Antibody Mutations at the SWIRM Domain of ADA2a

The target is the SWIRM domain of the Arabidopsis thaliana transcriptional adapter ADA2a: PRIYSGLDTWDVDGLLGADLLSETEKKMCNETRILPVHYLKMLDILTREIKKGQIKKKSDAYSFFKVEPSKVDRVYDMLVHKGIGDST

The starting antibody Fv is: VH: EVQLVQSGAEVKKPGASVKVSCKASGYTSVVQVIHWVRQAPGQGLEWIGGINLIEDRTKYRRKFQGRVTMTADTSTSTVYMELSSLRSEDTAVYYCTRLVFLGFHLALAYWGQGTLVTVSS VL: DVQVTQSPSSLSASVGDRVTITCRSSQSNSPDQGKFSLSWYLHKPGKAPQLLIYGASNRASGVPDRFSGSGSGTDFTLTISSLQPEDFATYYCLQIYVSQYTFGQGTKVEIK

In silico complex, binder last:
């Protein structure tokens, strides 16, 4: 694992892709320790699979990723905030 | 079928402005960023700036700050770059290009065909 | 500001030659830091630039395997293992760092 901003603080500022994120997205990435480009990739996958009907609710997304469901939940919530997918 | 189609060549006098369009289609992503890059005769590629269509934000290279404006019309999927106070040094081919991420890296994978802007006295 | 320097500025080569182009950045990037992305482009007069290599070493779709990239930190290399007639062009590296996009000066590969 990488440490980018000093003692025990995960900070995505200055990392590749961080400038593509909103402040809310950066905060979420900092809290979940997800790199900006990994987060963006997760969003792309989720968006694609929701449009294909393979993901209809948050828990459907878990099998698409090899990270903790709690991180998937956070990314899914962000996607819903952007107006994609159902909150249920 | 990602495509970036640019407006046609322009001839301008020093002090004028030019507005080049770039119609972007075929790319589905939560990241929608179009950059502009130019090449003056005998020179290399030069990044001008970019527009983030999701966050409605622009970033410009410092050299162009104050002379360049990038805007978008999301209803037509068209991005515009306007360069003002033109000088002969602004004669160049201007390209729009799309930022994509590939294998967790960023690159400029798709390019418009280029628009020649000639600034002559 | 990040400086990106390519060398050589130009070279003359024959079909079949091995060609090596280097790109040096004033800003270091280790694999563990993920701070910038390094990519290589081919550009011919009258044509749009074409992505060849992304992430320092990954070939873009459709790019022949004679093209390879390597490097880390500040020093990056594009290699063409056996130059073909269609490879005579100008090559550019691009560094994307903290929203700054910096092209190298370019390397023109000419037929000898």
């Amino acid at each position: 694992p990488r440490i980018y901003s000093g003692l025990d603080t995960w900070d995505v500022d200055g990392l590749l892709g961080a400038d593509l994120l909103s402040e809310t997205e950066k905060k979420m990435c900092n809290e979940t320790r997800i790199l900006p480009v990994h987060y963006l990739k997760m969003l792309d996958i989720l968006t694609r699979e929701i449009k294909k009907g393979q993901i209809k609710k948050k828990s459907d997304a878990y099998s698409f990723f090899k990270v903790e469901p709690s991180k998937v939940d956070r990314v899914y919530d962000m996607l819903v905030h952007k107006g994609i997918g159902d909150s249920t | 079928e990602v495509q970036l189609v640019q407006s046609g060549a322009e001839v301008k006098k020093p002090g004028a402005s030019v507005k080049v369009s770039c119609k972007a289609s075929g790319y589905t992503s939560v990241v929608q960023v179009i950059h502009w890059v130019r090449q003056a005769p005998g020179q290399g590629l030069e990044w001008i700036g970019g527009i983030n269509l999701i966050e409605d934000r622009t970033k410009y290279r410092r050299k162009f700050q104050g002379r360049v404006t990038m805007t978008a019309d999301t209803s037509t999927s068209t991005v515009y770059m306007e360069l003002s106070s033109l000088r002969s040094e602004d004669t160049a081919v201007y390209y729009c290009t799309r930022l994509v991420f590939l294998g967790f890296h960023l690159a400029l994978a798709y390019w418009g065909q280029g628009t020649l802007v000639t600034v002559s006295s | 500001d990040v400086q990106v320097t390519q060398s050589p500025s130009s070279l003359s080569a024959s079909v079949g030659d091995r060609v090596t182009i280097t790109c040096r950045s004033s800003q270091s990037n280790s694999p563990d830091q993920g701070k910038f992305s390094l990519s290589w482009y081919l550009h011919k007069p009258g044509k749009a630039p074409q992505l060849l290599i992304y992430g320092a070493s990954n070939r873009a779709s459709g790019v022949p395997d004679r093209f390879s990239g390597s490097g880390s930190g500040t020093d990056f290399t594009l290699t063409i293992s056996s130059l073909q007639p269609e490879d005579f062009a100008t090559y550019y590296c691009l560094q994307i760092y903290v929203s700054q996009y910096t092209f190298g000066q370019g390397t023109k590969v000419e037929i000898k």

Antibody residues carry the prefix H: (heavy chain) or L: (light chain), and target residues have none. Numbering is sequential along each chain. All structures and effects described here are predictions from a model, untested by experiment.

The site combines a loop region, including Leu16 and Ser22, with helical surfaces bearing Leu20, Val37, Leu40 and Leu43. Charged residues such as Asp19, Glu25, Lys41 and Asp44 lie among the hydrophobic ones. Initially, the light chain meets Leu16 and Asp19, while the heavy chain covers Leu20, Ser22 and the stretch from Val37 to Leu43.

1. The first round pairs H:Glu55Tyr with L:Gly34Ile. The glutamate, in CDR-H2, rests against Ser22 near the like charge of Glu25, and the glycine, in CDR-L1, shares a backbone hydrogen bond with Leu16. Predicted affinity is higher, and both mutations are kept. The tyrosine contacts Leu21 and Ser22 and hydrogen-bonds to Glu25 and Lys82, while the isoleucine retains the backbone bond and reaches Leu15 and Leu35. Relief of repulsion and added packing probably help, though their shares cannot be separated.

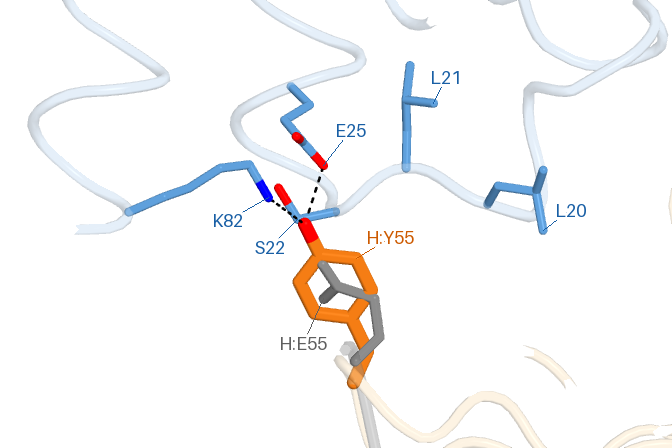
H:Glu55Tyr is shown near Leu21, Ser22, Glu25 and Lys82, with the old side chain gray, the new one orange and target residues blue. Dashes in these pictures mark polar contacts in a single prediction; some don't hold up in repeat predictions, and the text doesn't count them.

2. L:Ile96Lys replaces a CDR-L3 residue that only grazes Leu16. The variant is predicted to bind better and becomes the best design so far. The lysine forms a salt bridge with Asp19, and elsewhere H:Ser29 and the H:Val30 backbone gain hydrogen bonds to Asp44. A polar side chain may suit this charged neighborhood better than an underused hydrophobic one.

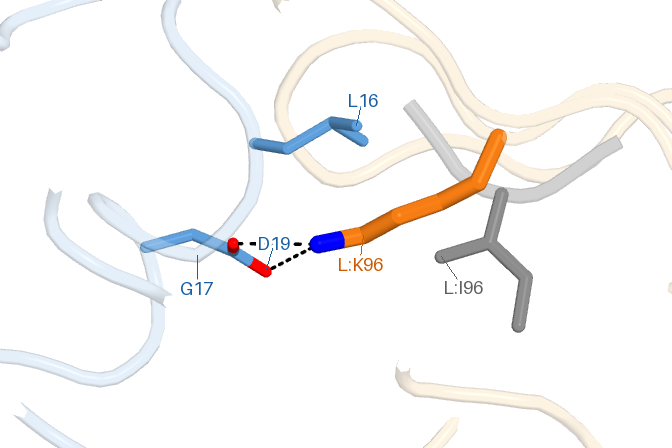
L:Ile96Lys is shown with target Leu16, Gly17 and Asp19.

3. L:Asp32Leu alters a CDR-L1 residue with no lasting target contact. Predicted affinity is lower, so the aspartate stays. The leucine finds no partner either, and L:Ile34 loses contact with Leu35. The cost may be indirect, arising from the shape or solvation of the loop.

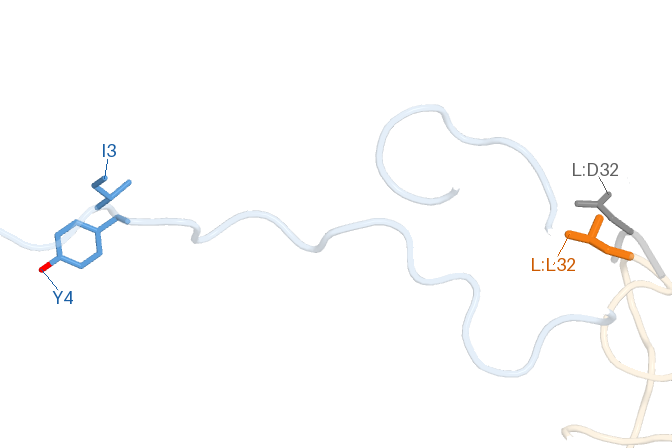
L:Asp32Leu is shown with target Ile3 and Tyr4.

4. L:Lys96Asp reverses the charge of the residue paired with Asp19. Predicted affinity is about the same, and the lysine is retained. The aspartate merely brushes Leu16, but H:Lys59 now forms a salt bridge with Asp19. This substitute partner may offset the loss, which suggests that the bridge need not come from L:96.

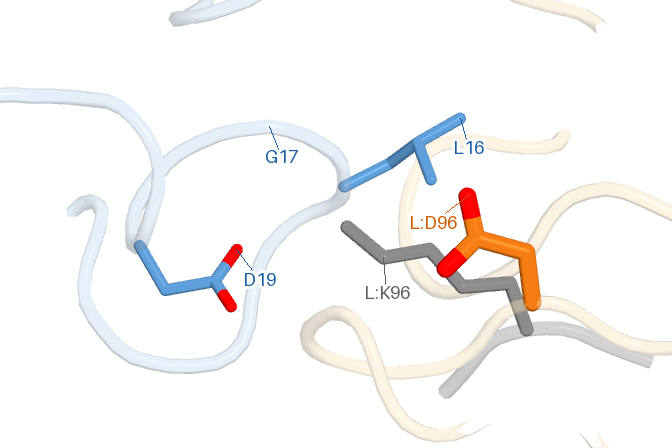
L:Lys96Asp appears beside target Leu16, Gly17 and Asp19.

5. H:Phe101Tyr and L:Ile34Trp are made together. The phenylalanine, in CDR-H3, lies against Leu40, Lys41 and Asp44, and the isoleucine against Leu15 and Leu35. The pair is predicted to bind far worse and is dropped. The tyrosine adds hydrogen bonds to Asp44 and the Leu40 backbone, and the tryptophan trades Leu15 for Arg2 and Val37, while H:Gly103 loses its backbone bond to Lys41. Extra bulk at either position may outweigh the new contacts.

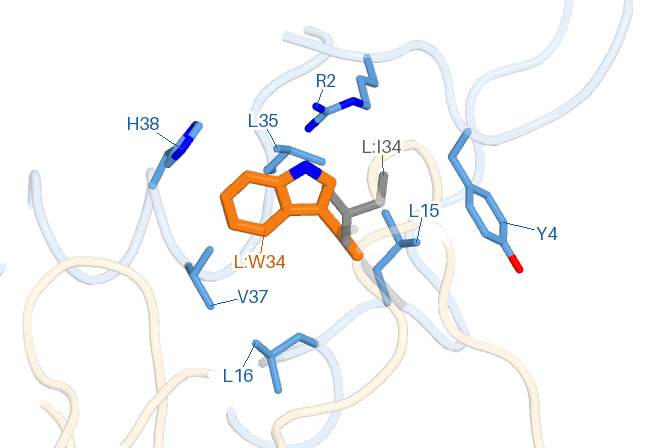
L:Ile34Trp is shown among target Arg2, Leu15, Leu16, Leu35 and Val37.

6. L:Asp32Trp returns to the aspartate that makes no stable contact. Predicted affinity is slightly lower, and the mutation is set aside. The tryptophan reaches Arg2, but L:Ile34 leaves Leu15 and heavy-chain packing against Asp44 is lost. As with leucine, a hydrophobic residue here seems to unsettle nearby L:Ile34.

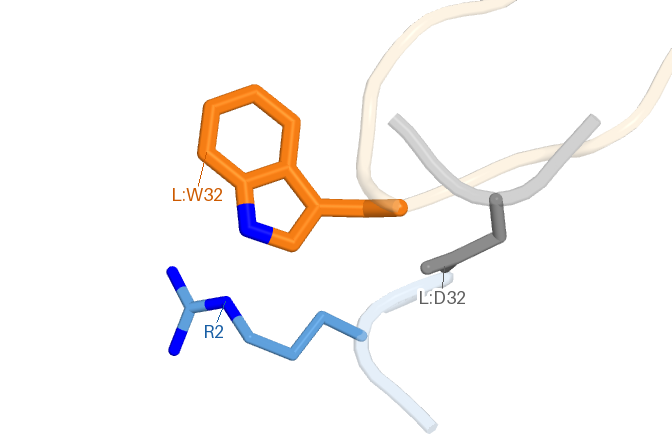
L:Asp32Trp is shown near target Arg2, with the old binder superimposed on the new pose.

7. This round combines H:Gly103Trp and L:Ser99Tyr. The glycine backbone hydrogen-bonds to Lys41, and the serine sits against Asp19. Predicted affinity is far lower, so neither is kept. The tryptophan loses the bond and scarcely reaches Lys41, the tyrosine still meets only Asp19, and contacts with Asp44 are lost. One or both rings may be too large for a place held by a small residue.

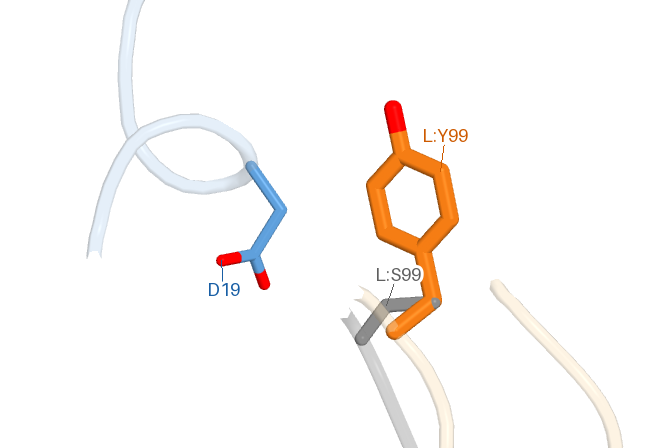
L:Ser99Tyr appears beside target Asp19.

8. L:Ser37Asp changes a residue that touches Leu16, while L:Lys96Ile replaces the partner of Asp19. This variant is predicted to bind worse than the best design so far and is discarded. The aspartate still touches Leu16, but the salt bridge is gone, as is the bond from H:Ser29 to Asp44. Undoing round 2 could account for the result, so the effect of the aspartate is uncertain.

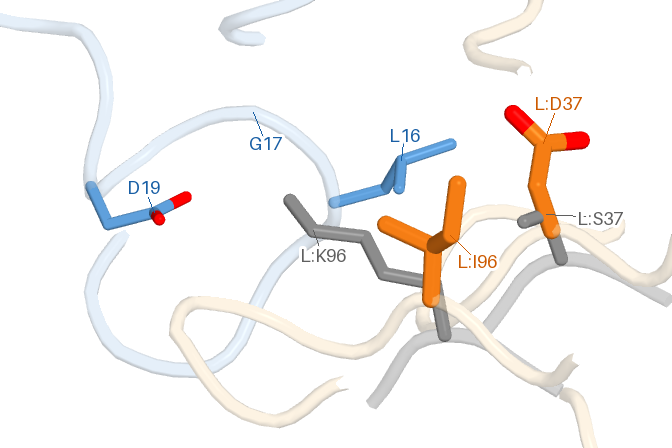
L:Lys96Ile and L:Ser37Asp are shown with target Leu16, Gly17 and Asp19.

9. H:Phe101Trp enlarges the ring that lies against Leu40, Lys41 and Asp44. Predicted affinity is much lower, and the mutation is rejected. The tryptophan contacts Val37, Leu40 and Lys41, while H:Gly103 loses its bond to Lys41 and L:Ile34 parts from Leu15. The indole is probably too bulky to let the antibody settle against this helix.

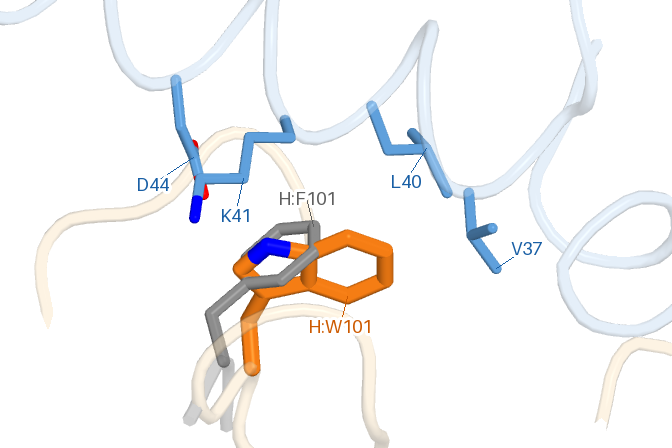
H:Phe101Trp is shown against target Val37, Leu40, Lys41 and Asp44.

10. H:Val30Leu is paired with L:Ser37Gln. The valine, in CDR-H1, touches Leu43 and Asp44 and bonds to the latter through its backbone, while the serine touches Leu16. The result is predicted to bind far worse, and both mutations are dropped. The new residues still meet Leu43 and Leu16, respectively, but CDR-H1 loses its hydrogen bonds to Asp44, and H:Val31 leaves Leu40. Either longer side chain could be displacing the antibody.

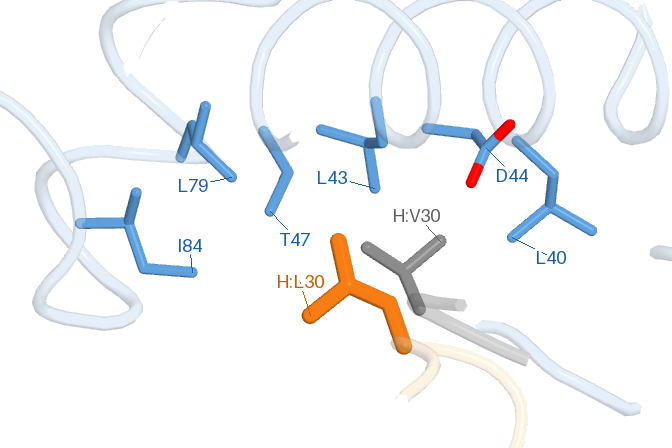
H:Val30Leu is shown among target Leu40, Leu43, Asp44 and Thr47.

11. H:Tyr55Ile replaces the ring that contacts Leu21 and Ser22 and hydrogen-bonds to Glu25 and Lys82. Predicted affinity is far lower, so the tyrosine stays. Isoleucine preserves the packing but cannot make those bonds, and the antibody shifts on the target, with H:Val30 leaving Leu43 and Asp44. The reach and hydroxyl group of tyrosine appear to anchor this polar patch.

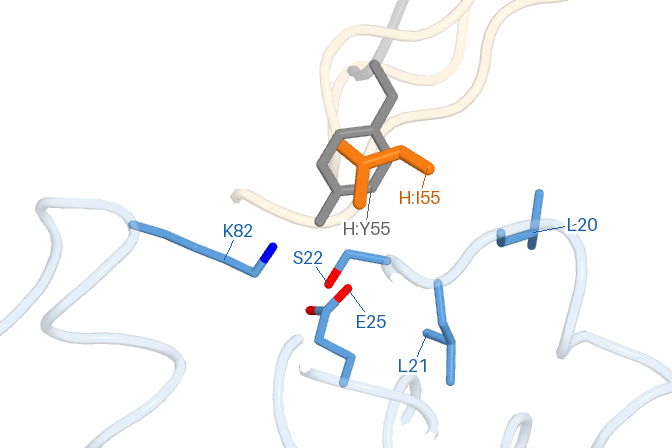
H:Tyr55Ile appears with target Leu21, Ser22, Glu25 and Lys82.

12. L:Ile34Asn puts an amide in place of the side chain touching Leu15 and Leu35. The variant is predicted to bind slightly worse and is not kept. Asparagine retains the backbone bond with Leu16 and the contact with Leu35 but loses Leu15. The small penalty is consistent with a modest contribution from hydrophobic packing.

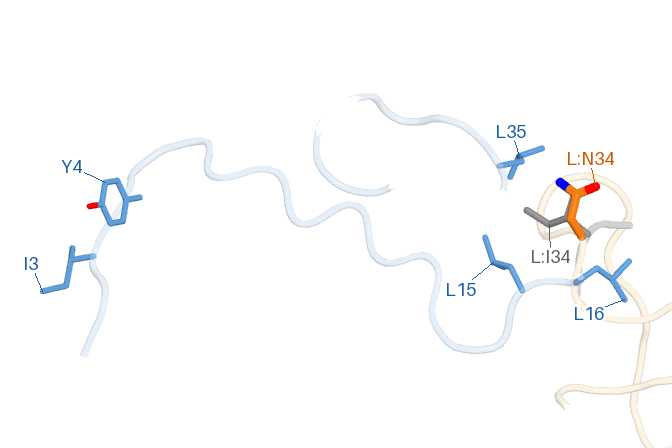
L:Ile34Asn is shown near target Leu15, Leu16 and Leu35.

13. H:Val33Leu lengthens a CDR-H1 residue in marginal contact with Leu20. Predicted affinity is much lower, and the valine remains. The leucine does pack against Leu20, but H:Val30 loses Asp44 and meets Thr47, and H:Tyr55 loses Leu21. The extra carbon may act as a wedge, gaining local contact at the expense of its neighbors.

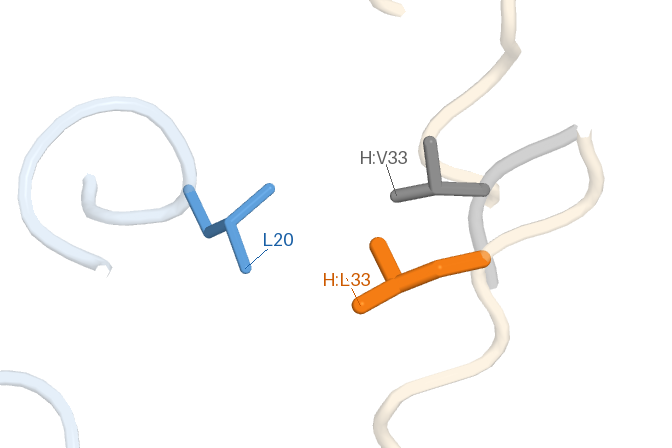
H:Val33Leu appears beside target Leu20.

14. H:Phe101Leu substitutes an aliphatic side chain for the ring on Leu40, Lys41 and Asp44. The variant is predicted to bind slightly better and becomes the best design so far. Leucine contacts Val37, Leu40 and Lys41, while H:Leu99, H:Phe104 and H:Leu106 gain packing on Leu20, Val37 and Leu16, respectively. Tryptophan touches the same residues in round 9, and both variants lose the H:Gly103 bond, so smaller size is the likelier explanation for the difference.

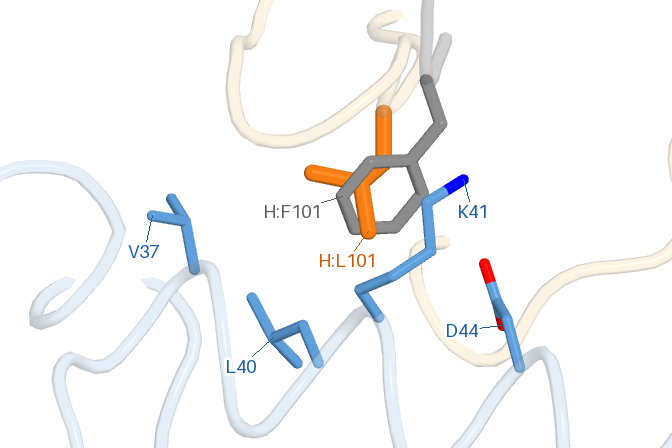
H:Phe101Leu is shown against target Val37, Leu40, Lys41 and Asp44.

15. H:Arg57Asn shortens a CDR-H2 residue that hydrogen-bonds to the backbone of Asp19 and Leu21. Predicted affinity is essentially unchanged, and the arginine is retained. Asparagine makes no lasting contact, and H:Tyr55 loses Leu21. The contacts do not explain why these losses cost so little.

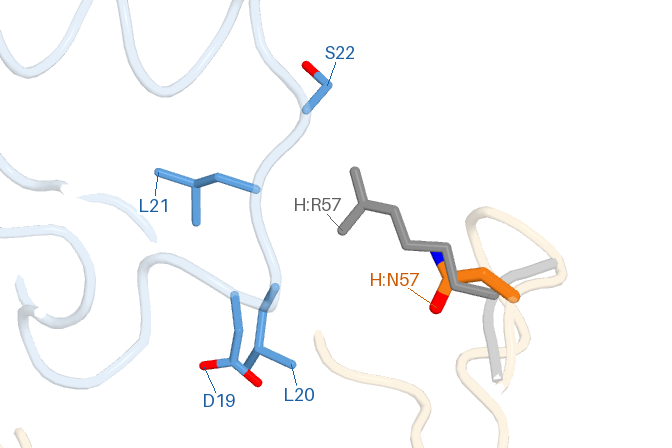
H:Arg57Asn is shown with target Asp19, Leu20, Leu21 and Ser22.

The best design overall comes from round 14 and carries H:Glu55Tyr, H:Phe101Leu, L:Gly34Ile and L:Ile96Lys. It is predicted to bind far better than the starting antibody, and its interface is modelled with confidence.

Its sequence is: VH: EVQLVQSGAEVKKPGASVKVSCKASGYTSVVQVIHWVRQAPGQGLEWIGGINLIYDRTKYRRKFQGRVTMTADTSTSTVYMELSSLRSEDTAVYYCTRLVLLGFHLALAYWGQGTLVTVSS VL: DVQVTQSPSSLSASVGDRVTITCRSSQSNSPDQIKFSLSWYLHKPGKAPQLLIYGASNRASGVPDRFSGSGSGTDFTLTISSLQPEDFATYYCLQKYVSQYTFGQGTKVEIK

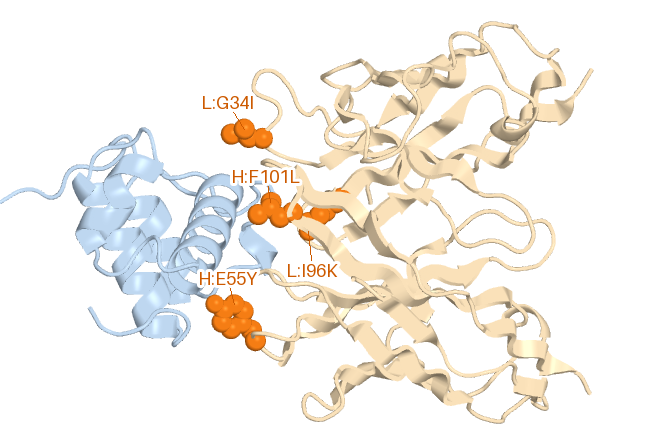
The final complex is shown with the target pale blue, the antibody pale orange and the side chains that differ from the start as orange spheres.

For this target, the predictions favor closely fitted hydrophobic packing supported by polar anchors. Tyrosine is preferred at H:55, where it reaches Glu25 and Lys82. Against Val37, Leu40 and Lys41, H:101 favors leucine slightly over phenylalanine and strongly over tryptophan, with H:Leu99, H:Phe104 and H:Leu106 completing the hydrophobic surface. Isoleucine suits L:34, covering Leu15 and Leu35 while its backbone bonds to Leu16. Near Asp19, L:96 favors a charged residue over isoleucine, with lysine and aspartate faring about equally.

The predictions also favor keeping valine at H:33, aspartate at L:32 and the CDR-H1 hydrogen bonds to Asp44. Larger residues at H:30, H:103, L:34, L:37 and L:99 call for caution, although that evidence comes only from paired mutations. The main thing to avoid is bulk that adds a local contact while disturbing the fit elsewhere.